The target is a DUF6985 domain-containing protein from Eubacteriales.

Target sequence: MEKKCQDAVFGTMTYKHGWRKKETLTLFEKEWPVTISAAAYREEPITQEEKSSYQNFVEHTTKLMKIAEQQLKEYVCENLVELKEYDPNIDAESLENYVTPKTLLFQQDGTTLLLLECTWDDENGIAVKLLPEIAIGAQDLFL

Starting nanobody, numbered sequentially along the chain: EVQLVESGGGLVQAGGSLRLSCVASGITADLYLMAWYRQPPGNERDWVATILNDDTYYADSVKGRFTVSRDNAKNTLYLQMNSLEPEDTATYYCWDQLDQIWGQGTLVTVSS

In silico complex, binder last:
């Protein structure tokens, strides 16, 4: 059974493995439907750290998404030989064809993660940590 | 164009203290989301601390010993390092996360 809450910062959220809602994000000059998720254990309230992280993300969305683009491009360029073994057609200059943002995850410690599907790793995908520090790698490194 | 210049590094005995400074210059350096990183000799650059607006975050290895702070009037970011250990030996870098700008670094050497 899905439950709803009204949070002062996130607005209306529905509980399904954390608190969630739908939004649209721009990445690589394309708009993508994504899930906004605030991690929560057993329907516990969204933490102050999560609220602060979301507010900071919303205030700086354009710059943070440009950073995510840069991180994805650098990752692909630095690992191109390995990635081409999984997708020979990968091209760092048209990454919108090889990654699909799915979730913007706000964790209880104030971490903000962009979770994406990617053509070179169907099982793990890729994630970009945007707050509090920048990091990139397979999603399971951060979850 | 924003530039970041670190200072305050040097040689210090284990157990000692140092305060690093990072002065930002350029158009509108507001120091909203700033970080310290360090690169130990022969190693990769590691995250040390972040200040995001008024909130601070620290790597586990420095919690309780290091404090990041900011003086907006001077456009300066600080890193107060106490109870220094030889493992803290590194070049310390200031990082403007939103504008993606690194400083030149300042060397800290902690002797036994």

All structures and binding effects here are computed rather than measured, and they may be mistaken.

## Step 1: T28→G + L52→F + D55→Q

Versus the starting design, the T28→G + L52→F + D55→Q variant is probably a far stronger binder. The start has no reliable binding pose, whereas the variant settles onto the target through CDR2. Its F52 lies against target N56, H60, L64 and L131, with a backbone hydrogen bond to N56. Its Q55 rests on target S52 and hydrogen-bonds to the backbone of E49 and S53. G28, in CDR1, makes no lasting contact.

An aromatic ring plausibly suits this partly hydrophobic patch, and removing an acid near target E49 may also help, but the mutations cannot be credited separately. All three carry forward as the reference, the best design so far.

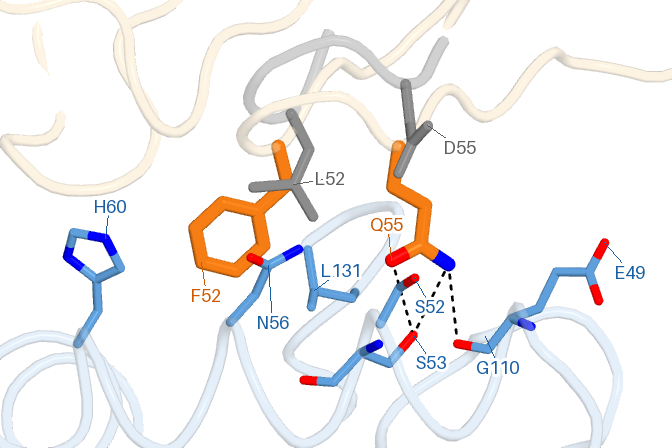
L52→F and D55→Q near target E49, S53, N56, H60 and L131, with old side chains gray, new ones orange and target residues blue. Dashes in these pictures mark polar contacts in a single prediction; the discussion ignores those that don't recur across predictions.

## Step 2: T50→I + Y57→R + L98→Y

Given T50→I + Y57→R + L98→Y, the variant is expected to fall far short of the reference in binding. In the reference, CDR2 residues T50 and Y57 hydrogen-bond to the target backbone at P132 and G110, respectively, while L98 in CDR3 sits against target H60, K63 and L64. The variant cannot be placed with confidence. Isoleucine lacks threonine's hydroxyl, but any of the mutations could be responsible. None is kept.

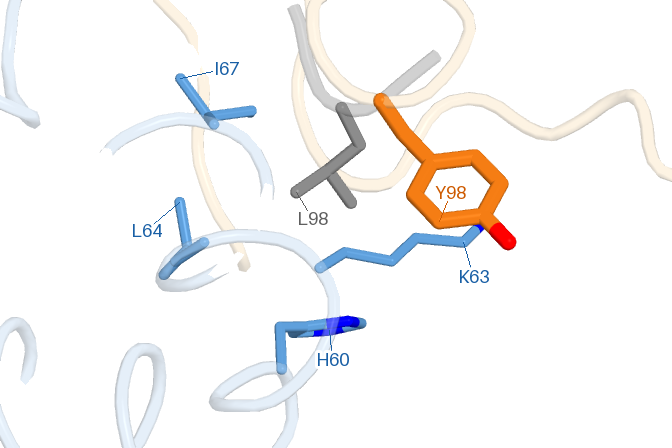
L98→Y beside target H60, K63, L64 and I67, with the variant overlaid on the earlier pose.

## Step 3: L33→F

The complex between the target and the L33→F variant is predicted to be much less tight than that of the reference. This CDR1 position touches target L131 with either side chain, but other contacts shift. Binder Y32 and F52 lose target H60, and F52 gives up its backbone hydrogen bond to N56 while picking up target S52 and S53. The bulkier ring may push CDR2 out of place. L33 stays.

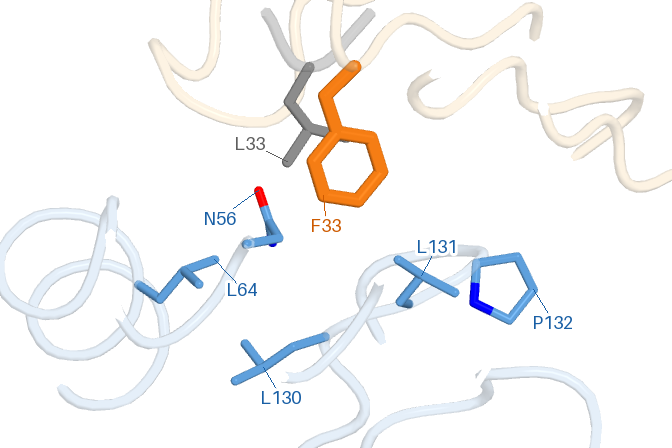
L33→F with target N56, L64, L130, L131 and P132.

## Step 4: Q100→L

Q100→L, applied to this binder, yields a tighter predicted binder. In CDR3, Q100 hydrogen-bonds to target Q70, whereas leucine only grazes Q70 and I134. A nonpolar side chain may be more comfortable beside I134, though such light contacts do not really explain the gain. The variant becomes the reference.

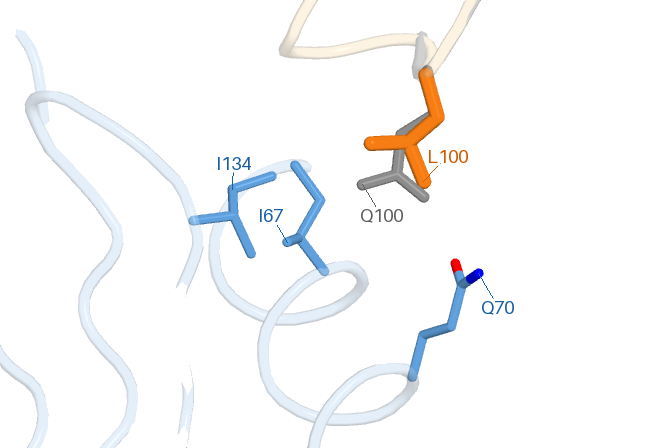
Q100→L near target I67, Q70 and I134.

## Step 5: Y57→I

Versus the reference, the Y57→I variant is probably the weaker binder. Binder Y57 lies across target G110, L131 and P132 and hydrogen-bonds to the G110 backbone. Isoleucine reaches target D109, G110 and P132 but loses L131 and the hydrogen bond. Binder F52 also comes away from target N56 and H60, which suggests that tyrosine's reach and hydroxyl help seat the whole loop. Y57 is retained.

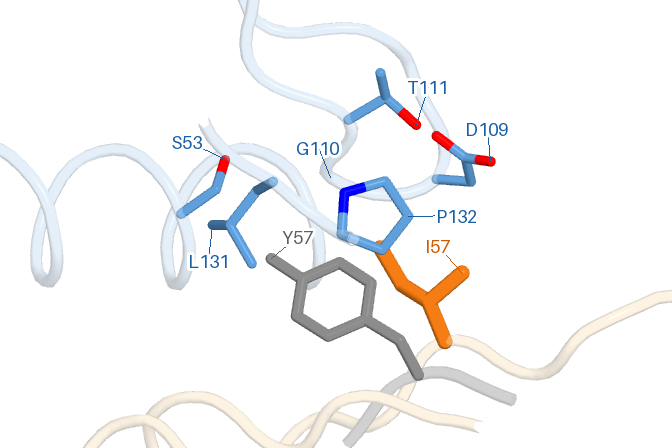
Y57→I with target D109, G110, L131 and P132.

## Step 6: Y32→F + L33→Y + F52→Y

With Y32→F + L33→Y + F52→Y, binding is expected to fall well below the reference. The mutated residues do find new partners. F32 adds target N56 and E59, Y33 adds L64 and a hydrogen bond to the L130 backbone, and Y52 bonds to the backbone of target F57.

However, position 52 loses target H60, L64 and its backbone bond to N56. Binder N53 loses its bond to target E59, and binder Y57 moves from target G110 to D109. The new contacts apparently fail to compensate for the displaced ones, with no single mutation clearly to blame. The reference stands.

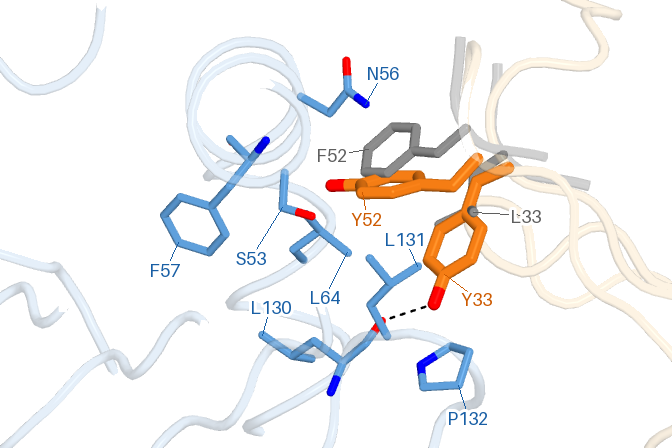
F52→Y and L33→Y among target N56, F57, L64, L130 and L131.

## Step 7: F52→H

The modelled complex with the F52→H variant holds together far less tightly than the reference. Histidine keeps touching target N56 and L131 and adds S52, but loses H60, L64 and the backbone bond to N56. Next door, binder N53 loses its hydrogen bonds to target N56 and E59. The smaller, more polar ring likely fills the hydrophobic patch poorly and unsettles its neighbour. F52 stays.

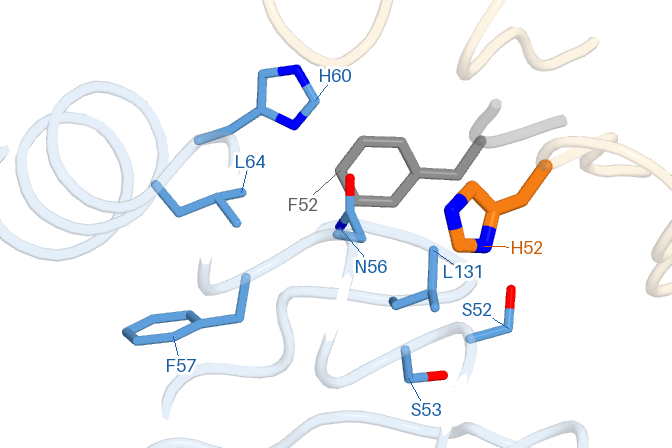
F52→H with target S52, N56, H60, L64 and L131.

## Step 8: L98→N

Applying L98→N yields a much looser binder in the prediction. Leucine nestles against H60, K63 and L64 on a target helix, and with asparagine no dependable pose emerges. The two side chains are similar in size, so the likely problem is a polar amide where nonpolar contact is needed. The mutation is dropped.

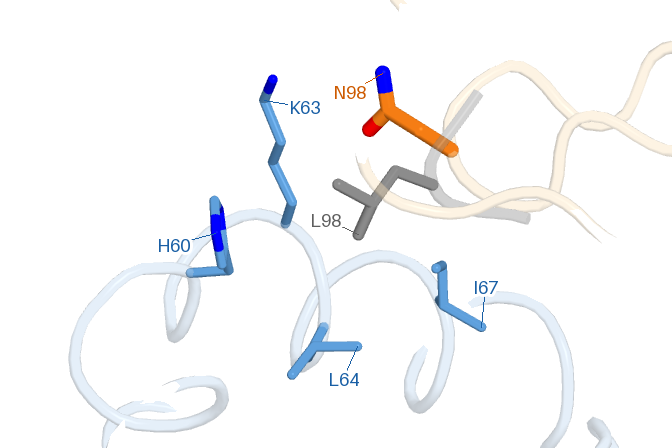
L98→N beside target H60, K63, L64 and I67.

## Step 9: L98→F

Compared with the reference, the L98→F variant is probably the stronger binder. Phenylalanine meets the same target residues, H60, K63 and L64, and its broader face may cover them more fully. The salt bridge to target K63 passes from binder D99 to D30. Binder L33 eases off target L131, and binder Q97 loses a hydrogen bond to the target P132 backbone. The balance is still favorable, and F98 joins the reference.

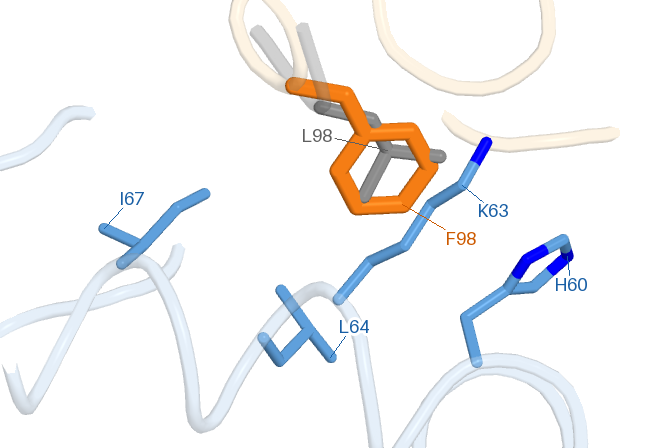
L98→F beside target H60, K63, L64 and I67.

## Step 10: Y57→H

Given Y57→H, the variant is expected to trail the reference by a wide margin. The tyrosine's contacts with target G110, L131 and P132 give way to a complex with no trustworthy pose. Histidine is aromatic and can form hydrogen bonds, but it may be too short to reach the G110 backbone as tyrosine does. Y57 remains.

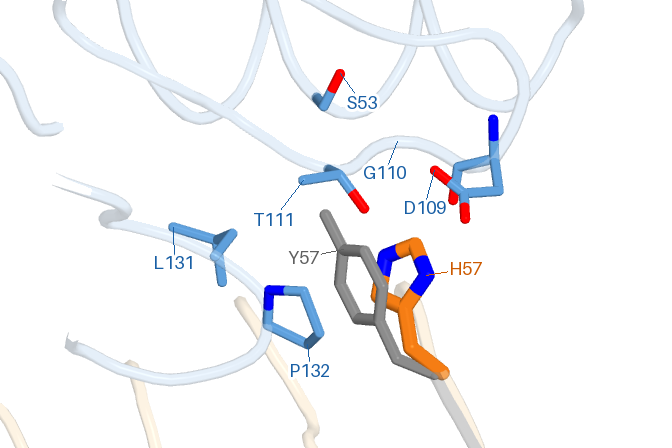
Y57→H near target G110, L131 and P132, with the variant overlaid on the earlier pose.

## Step 11: L33→I + F98→L + L100→K

The complex with the L33→I + F98→L + L100→K variant is computed to be much weaker than the reference. Binder L33 and L100 only brush the target beforehand, while F98 rests on its helix, and the variant has no settled pose. F98→L reverses the gain of step 9, but leucine there supports a pose in earlier designs, so the branched I33, the charged K100 or both probably contribute. None carries forward.

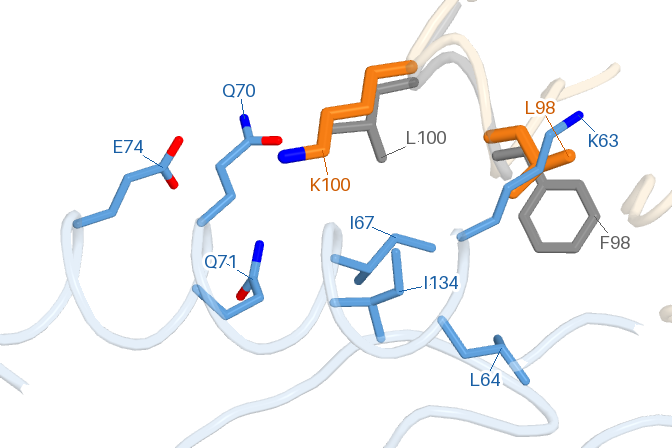
F98→L and L100→K near target K63, L64, Q70 and E74, with the variant overlaid on the earlier pose.

## Step 12: L100→R

L100→R, introduced into the reference, is predicted to yield a far looser binder. Where leucine skims target Q70 and I134, arginine leans on Q70 and forms a salt bridge with E74. Elsewhere, target S53 gains a hydrogen bond from binder Y57 and loses its packing against binder Q55. These contacts do not account for so large a drop, though an exposed salt bridge often adds little. L100 stays.

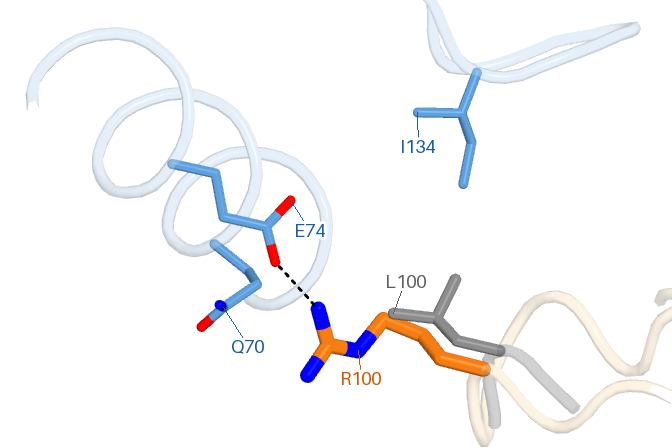
L100→R with target Q70, E74 and I134.

## Step 13: F98→D

Versus the reference, the F98→D variant is probably much the weaker binder. The ring that covers target H60, K63 and L64 is gone, and the binder can no longer be placed reliably. A short carboxylate offers little nonpolar surface and is presumably costly to bury, even near a lysine. The reference is unchanged.

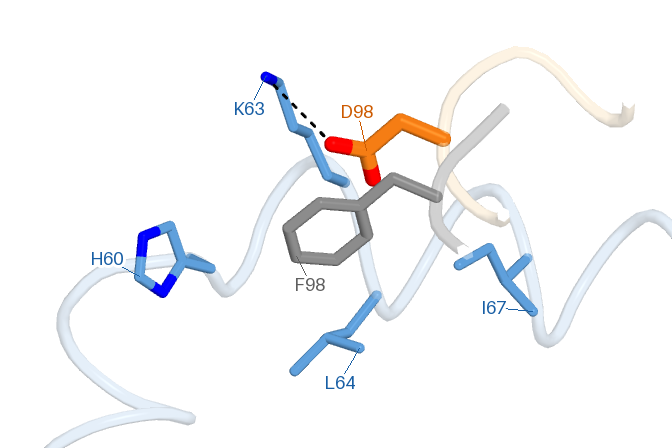
F98→D beside target H60, K63, L64 and I67.

## Step 14: F98→E

With F98→E, the variant is expected to bind far less well than the reference. Glutamate touches target K63 and forms a salt bridge with it, but loses H60 and L64, and binder D30 loses its own bridge to K63. The hydrogen bond from binder Q55 to target N56 also goes, as does the contact of binder Y57 with target L131. The variant seems to give up hydrophobic contact merely to exchange one charge pair for another. F98 is retained.

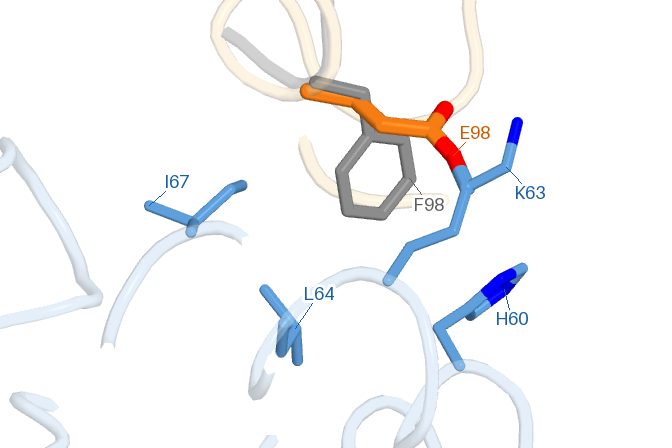
F98→E beside target H60, K63, L64 and I67.

## Step 15: Y32→F + F52→L + L100→I

The target is predicted to hold the Y32→F + F52→L + L100→I variant much less tightly than the reference. In the reference, binder Y32 and F52 share target H60, F52 also covers N56, L64 and L131, and binder L100 makes only glancing contact. The variant finds no convincing pose. Losing the ring at 52 is a plausible cause, given step 7 and the starting design, but it is not isolated here. All three mutations are discarded.

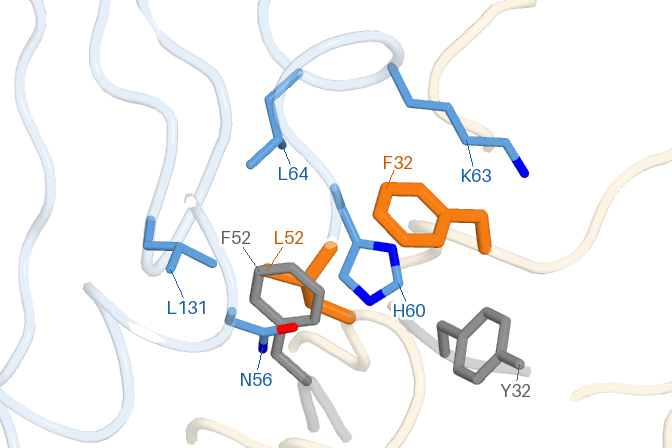
F52→L and Y32→F near target N56, H60, L64 and L131.

## The resulting design

The best design is the step 9 variant, carrying T28→G + L52→F + D55→Q + L98→F + Q100→L. It is predicted to bind far better than the start, with a confidently modelled interface.

Final sequence: EVQLVESGGGLVQAGGSLRLSCVASGIGADLYLMAWYRQPPGNERDWVATIFNDQTYYADSVKGRFTVSRDNAKNTLYLQMNSLEPEDTATYYCWDQFDLIWGQGTLVTVSS

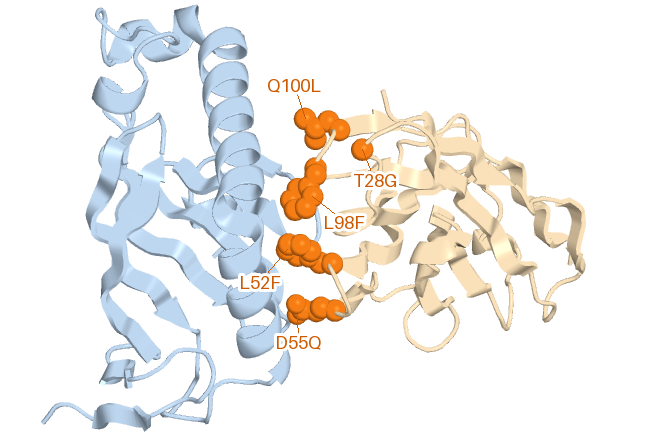
The final complex, with the target pale blue, the binder pale orange and side chains that differ from the start as orange spheres.

## What the target wants

The predictions favor phenylalanine at binder positions 52 and 98. Both rings meet target H60 and L64, with F52 extending to N56 and L131, and F98 to K63. They also favor tyrosine at 57, which combines contact with target L131 and P132 and a hydrogen bond to the G110 backbone. Leucine fares best among the residues tried at 33 and 100, despite its light contacts.

Polar binder residues surround this core in the model. N53 bonds to target N56 and E59, Q55 to N56 and the E49 and S53 backbone, and T50 and Q97 to the backbone of P132 and L130. Binder D30 pairs with target K63, while binder Y32 rests on H60 and framework W47 on P132 and E133. None of these supporting positions is tested alone.

The predictions disfavor an amide or acid at 98, histidine at 52 or 57, isoleucine at 57, phenylalanine at 33 and arginine at 100. They favor keeping the aromatic core and the CDR2 hydrogen bonds intact over adding new polar contacts at their expense.